The target was a bacterial NIF system FeS cluster assembly NifU C-terminal domain-containing protein.

Target sequence: MVKREFDEVEKVLEKIRPALKDHQGSLKIVNIEDGVVYLQFVGGCSDCPVVDVSLKNVVDIALKGNLNWVRKVEILPSKIELS

Starting minibinder sequence: SMLMEARRVRRTLNIAKRIAERDPHGFDNMPIRLMIKIAEKFINTVEKAPETSEDARDLLTIATLILMNITQQLADIAARN

In silico complex, binder last:
Amino acid sequence: MVKREFDEVEKVLEKIRPALKDHQGSLKIVNIEDGVVYLQFVGGCSDCPVVDVSLKNVVDIALKGNLNWVRKVEILPSKIELS
Amino acid sequence: SMLMEARRVRRTLNIAKRIAERDPHGFDNMPIRLMIKIAEKFINTVEKAPETSEDARDLLTIATLILMNITQQLADIAARN
């Protein structure tokens, strides 16, 4: 059951990934629990909060628009390594 | 047709872009401008795809929903100012 949800999310992400790739590295599924999809951008710009807001909105719209069981999308920030 | 729908979405995205560019505090509109660029990339894909492409239809739907979100965000910014 969880594997099906992962596959459905991954199919949507594959469709949008080419448009996102110029700004972030890879989009990774961290977990799916109780209709909440947890994602993380890997290898992207962790210090670009404007980019993070825009990508969160796009991914949120894409997943909720394509998958009726998705209640919420959380994009975990990349670690900020300022020091 | 999907192509004609895509062209309508692009025209509306261009209107949203002009509105976002008028904001004297461009910082508030930077996420919106990036979302517009992403939606344009989806529309570019749709315009090149066969009319029967289900993936392109899905991208057109996503672009339309993004446009609706952009419009709402611009209205919220206008109401704040």

All the structures and binding outcomes described here were computed, and none was measured.

The first mutant carried tryptophan in place of the binder's Pro31 and was predicted to bind less readily than the starting design. Both residues, on helix 2, touched target Val53 and made a backbone hydrogen bond to Ser54, but tryptophan lost target Val50, while binder Phe27 picked up Pro49 and Val50. The indole was perhaps too bulky here. The starting design remained the template, the best design so far, against which each mutant was judged.

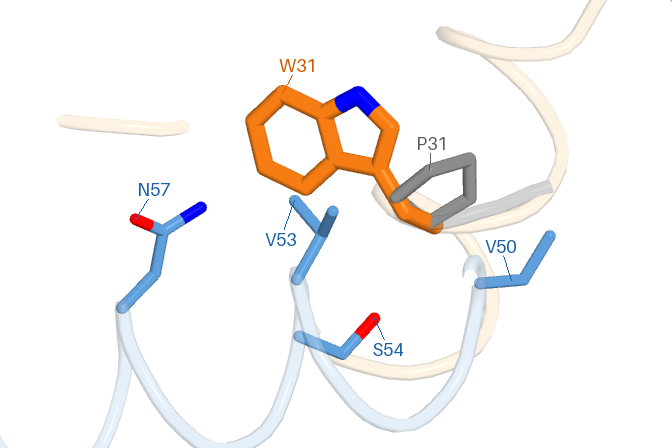
Tryptophan (orange) in place of Pro31 (gray), with target Val50, Val53, Ser54 and Asn57 in blue. Here and below, any dashes link polar atoms that lie close in one sampled model; the text counts only contacts that most of the models share.

Asparagine in place of Lys41, also on helix 2, was predicted to disfavor complex formation strongly. Lysine had rested on target Ala19 and formed a salt bridge with Asp22. The shorter, neutral amide stayed against Ala19 and hydrogen-bonded to its backbone, which apparently did not make up for the lost ion pair.

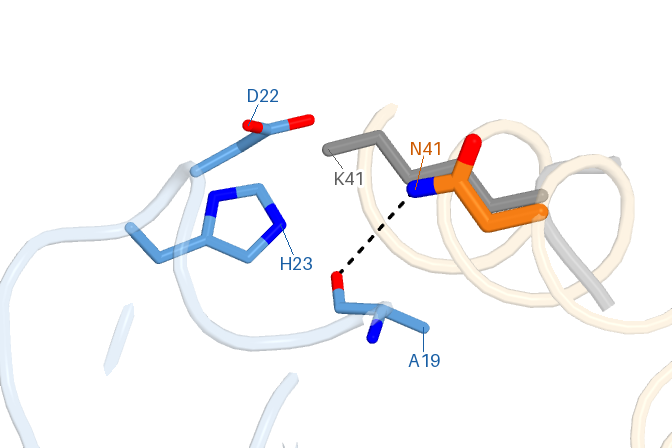
Asparagine in place of Lys41, with target Ala19, Asp22 and His23.

For histidine in place of Lys41, the computed verdict was essentially no change. Histidine also gave up the salt bridge, but it lay against target Pro18 as well as Ala19. The ion pair thus seemed replaceable, perhaps because the ring offered extra packing. The template kept lysine.

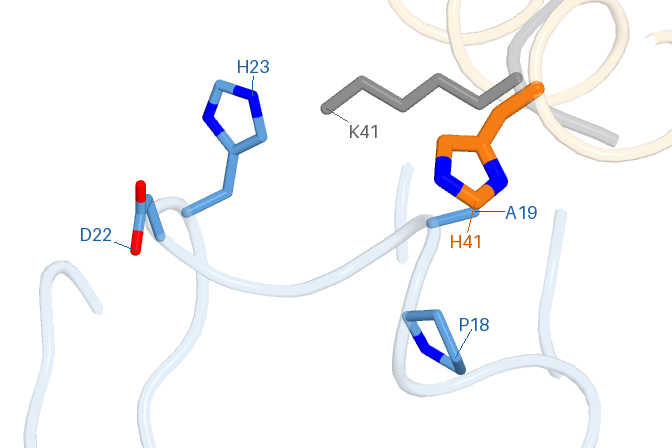
Histidine in place of Lys41, with target Pro18, Ala19, Asp22 and His23.

The mutant with histidine in place of Ile62, on helix 3, was expected to bind far less avidly than the template. Isoleucine had sat against the target's Ala62, whereas the mutant could not be placed reliably on the target. A polar ring probably suited that small nonpolar contact poorly.

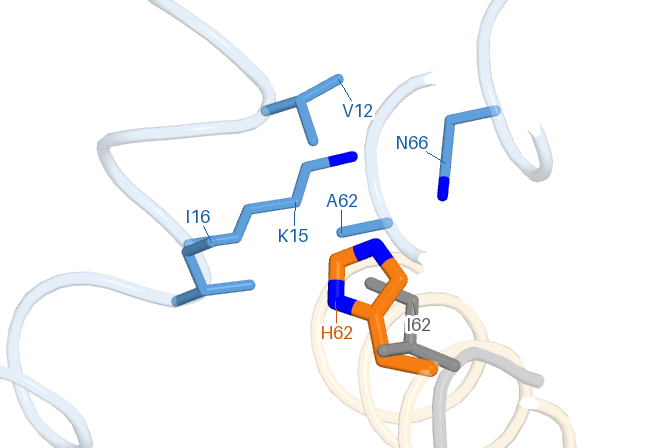
Histidine in place of Ile62, laid onto the template's pose, with target Val12, Lys15, Ile16, Ala62 and Asn66.

With glutamine in place of Asp58, on helix 3, predicted binding was reduced. Glutamine still touched target Lys15, but a hydrogen bond replaced the salt bridge, suggesting that the negative charge itself mattered opposite this lysine.

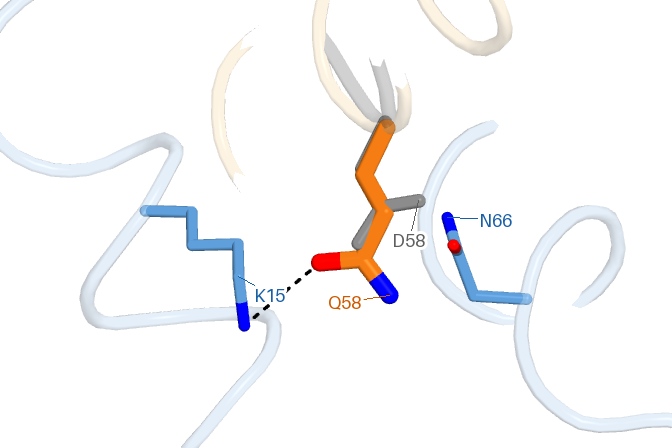
Glutamine in place of Asp58, with target Lys15 and Asn66.

Given lysine in place of Asn14 on helix 1 and valine in place of Ile70 on helix 3, the binder was predicted to engage the target more readily. Neither position made a persistent target contact before or after, so the contacts did not explain the gain, and neither substitution could be credited alone. This mutant became the template.

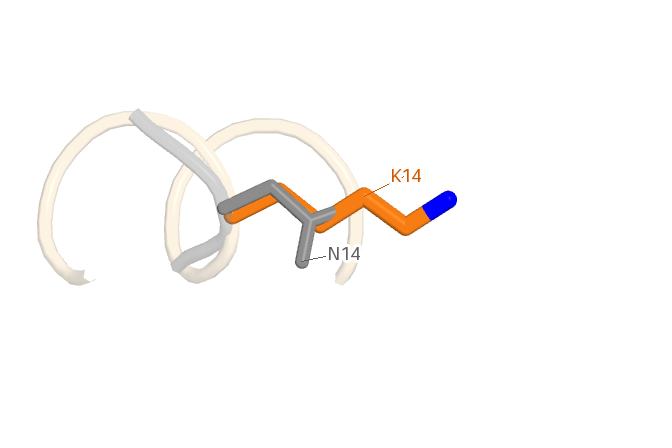
Lysine in place of Asn14, with no target residue near enough to draw.

Methionine in place of Leu34, together with arginine in place of Leu59, heavily disfavored complex formation in the model. Leu34, on helix 2, had nestled among target His23, Val51 and Ser54, and Leu59, on helix 3, had lain against target Lys15. No trustworthy arrangement emerged for the mutant. Arginine may have repelled that lysine, or flexible methionine may have fitted less snugly than leucine.

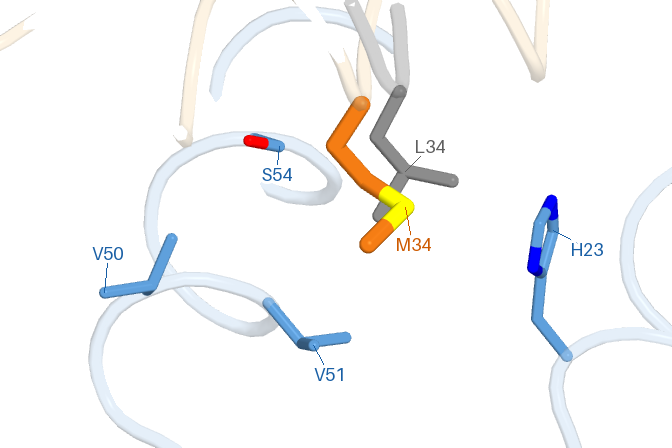
Methionine in place of Leu34, with target His23, Val50, Val51 and Ser54.

The prediction for tryptophan in place of Phe42 with glutamate in place of Asp55 was a large loss. On helix 2, Phe42 had covered target Ile16, Ala19 and Val58, while on helix 3, Asp55 had formed a salt bridge with target Lys15. Both substitutions kept the general chemistry but added size, so crowding was plausible, although the mutant's placement was too uncertain to show it.

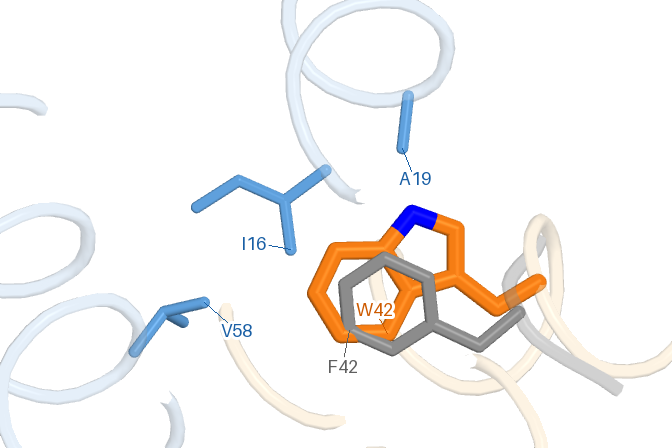
Tryptophan in place of Phe42, with target Ile16, Ala19 and Val58.

A mutant with tyrosine in place of Met35 and valine in place of Ile66 was expected to bind much less avidly than the template. Met35 had reached from helix 2 to target Ser54, Asn57 and Val58, and Ile66 from helix 3 to target Val58 and Ile61. The new contacts could not be read with confidence. A rigid ring might have crowded this shared patch, or the shorter valine might have left it underfilled.

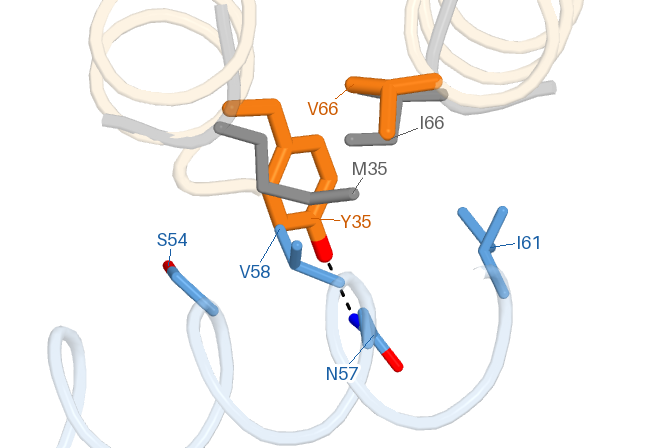
Tyrosine in place of Met35 and valine in place of Ile66, with target Ser54, Asn57, Val58 and Ile61.

After serine was put in place of Pro31, modelled binding was enhanced. Serine gave up proline's packing against target Val50 and Val53, but kept the backbone hydrogen bond to Ser54 and added one through its hydroxyl. Binder Phe27 meanwhile settled onto target Pro49, Val50 and Val53. Since Phe27 had also gained contacts in the Trp31 mutant, serine's small size or its added hydrogen bond probably contributed. Serine entered the template.

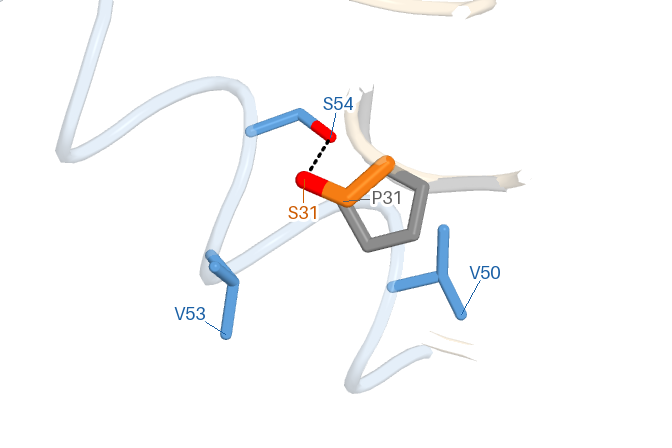
Serine in place of Pro31, with target Val50, Val53 and Ser54.

Carrying threonine in place of Met35 and lysine in place of Leu59, the binder was predicted to bind far less readily, and it found no dependable position on the target. Threonine may have been too short to reproduce methionine's contacts with target Ser54, Asn57 and Val58. Lysine, like arginine earlier, would have put a positive charge where leucine had met target Lys15. Either could have been responsible.

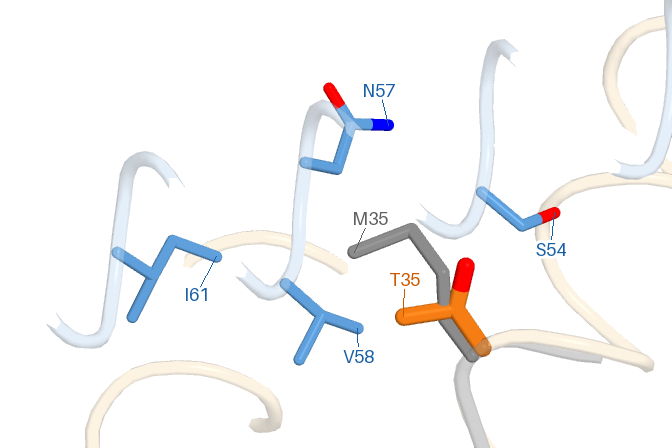
Threonine in place of Met35, with target Ser54, Asn57, Val58 and Ile61.

Valine in place of Phe27 and serine in place of Leu34, both on helix 2, were together predicted to disfavor complex formation. Valine lost the ring's hold on target Pro49, Val50 and Val53, while serine lost target His23 and Val51 and only grazed Ser54. Binder Ser31 also lost its hydrogen bonds to Ser54. The smaller side chains presumably left this end of the interface poorly supported.

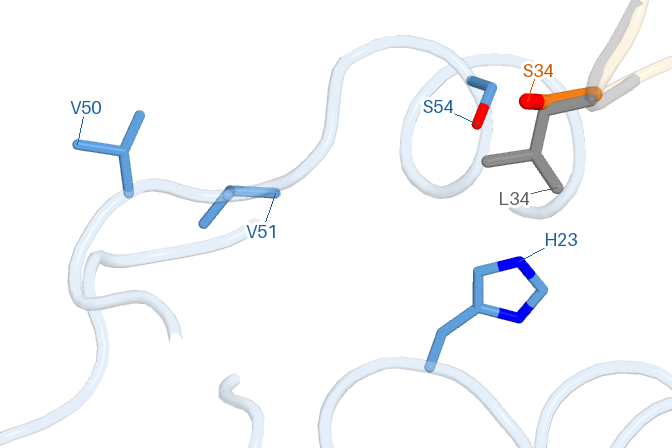
Serine in place of Leu34, with target His23, Val50, Val51 and Ser54.

The computed result for valine in place of Ser31 with methionine in place of Phe42 was a gain. Valine exchanged the hydroxyl's hydrogen bond for packing against target Val50, Val53 and Ser54, and kept the backbone bond. Methionine retained target Ile16 and Ala19 but not Val58, and binder Ile38 gained contact with Ala19. A compact nonpolar residue plausibly suited the target's valines, though the two effects could not be separated. Both substitutions passed into the template.

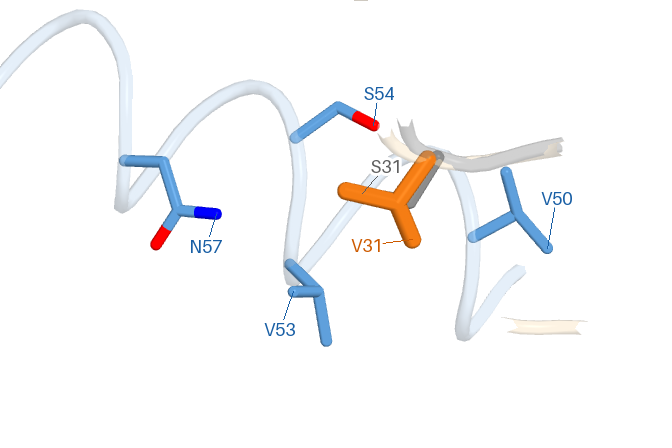
Valine in place of Ser31, with target Val50, Val53, Ser54 and Asn57.

The mutant with phenylalanine in place of Asn69 and tyrosine in place of Gln73, on helix 3, was expected to bind about as well as the template. Phenylalanine kept target Ile61 and added Asn57, while tyrosine lost glutamine's glancing contact with Asn57. Binder Asp58 also lost its packing against target Lys15. These small shifts may have cancelled, and neither substitution was kept.

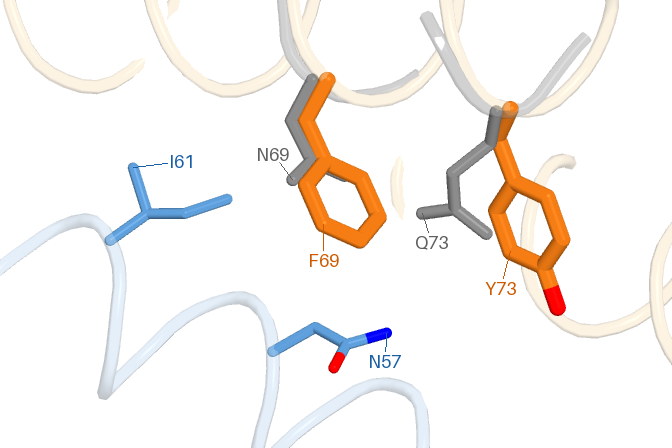
Phenylalanine in place of Asn69 and tyrosine in place of Gln73, with target Asn57 and Ile61.

With lysine in place of Gln73, predicted binding was practically unaltered. Like glutamine, lysine merely brushed target Asn57, consistent with a peripheral position that contributed little. The template was unchanged.

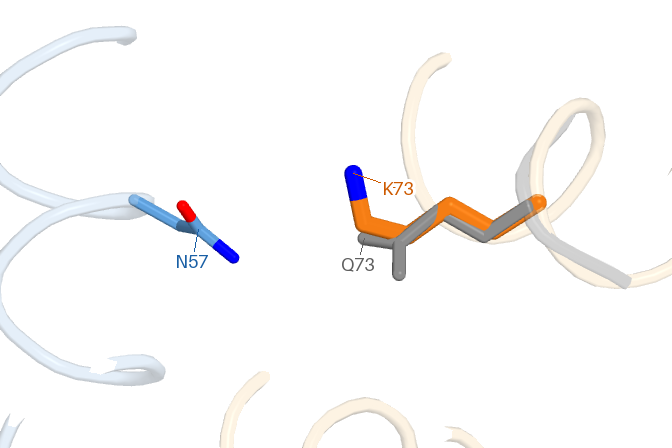
Lysine in place of Gln73, with target Asn57.

Bearing phenylalanine in place of Ile38 and tryptophan in place of Ile62, the binder was predicted to bind less readily. On helix 2, phenylalanine kept target Leu20 and Val58, lost Ala19, and added Ser54 and Leu55. Tryptophan spread beyond target Ala62 to Val12, Lys15, Ile16 and Asn66, hydrogen-bonding to the last, and binder Leu34 gained target Val50. However, binder Asp58 and Leu59 no longer packed against Lys15, so the large rings may have disturbed better contacts than they supplied.

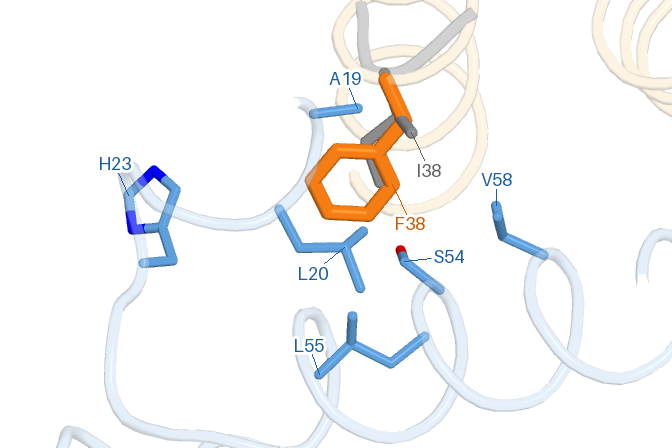
Phenylalanine in place of Ile38, with target Ala19, Leu20, His23, Ser54, Leu55 and Val58.

Tyrosine in place of Phe27, combined with methionine in place of Ile62, disfavored complex formation in the model. Tyrosine stayed against target Pro49 and Val50 and hydrogen-bonded to the Pro49 backbone, but lost Val53. Methionine kept target Ala62 and reached Lys15, Ile16 and Asn66. Losing Val53 or immobilizing a flexible side chain might have been costly, but the contacts gave no clear explanation.

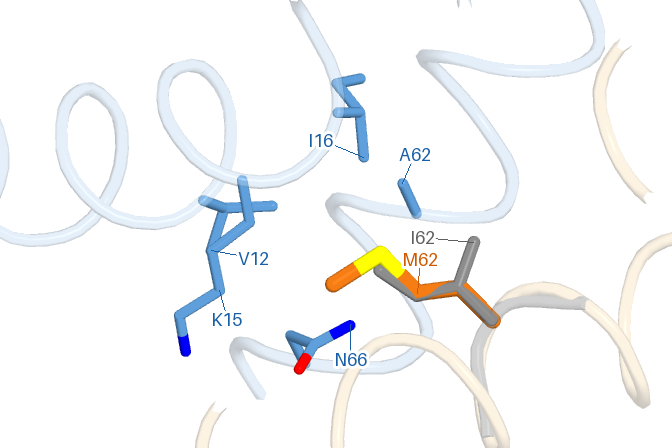
Methionine in place of Ile62, with target Val12, Lys15, Ile16, Ala62 and Asn66.

The best design overall was therefore the template carrying Lys14, Val31, Met42 and Val70. Its interface was modelled with confidence, and it was predicted to bind far better than the starting design.

Final sequence: SMLMEARRVRRTLKIAKRIAERDPHGFDNMVIRLMIKIAEKMINTVEKAPETSEDARDLLTIATLILMNVTQQLADIAARN

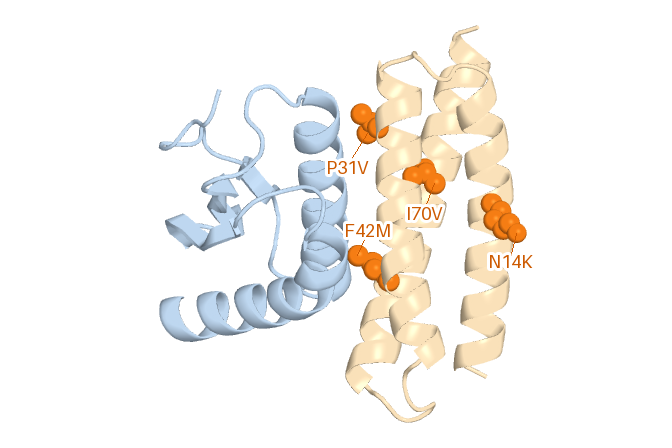
The whole final complex, with the target pale blue, the binder pale orange and the side chains that differ from the start as orange spheres.

The predictions favored a largely nonpolar face on binder helices 2 and 3, with side chains matched to the available space. On helix 2, that meant Phe27 and Met30 over the patch around target Val50, and a small residue such as serine or valine at position 31, its backbone bonded to target Ser54. Medium-sized hydrophobic residues followed: Leu34 against target His23 and Val51, Met35 against Ser54 and Asn57, Ile38 against Ala19, Leu20 and Val58, and Met42 against Ile16 and Ala19. Position 41 accepted lysine, paired with target Asp22, or histidine, but fared badly with asparagine.

On helix 3, the favored arrangement surrounded target Lys15 with acidic Asp55 and Asp58 and nonpolar Leu59, while binder Ile62, Leu65, Ile66 and Asn69 covered target Val58, Ile61 and Ala62. Positions 69 and 73 tolerated the changes tried. The predictions argued against tryptophan at binder position 31, histidine at 62 and a neutral amide at 58. Less certainly, because those substitutions came in pairs, they also argued against positive charge at 59, small residues at 27 and 34, replacing Met35, and added bulk at 38, 42 or 62, even where it touched more of the target.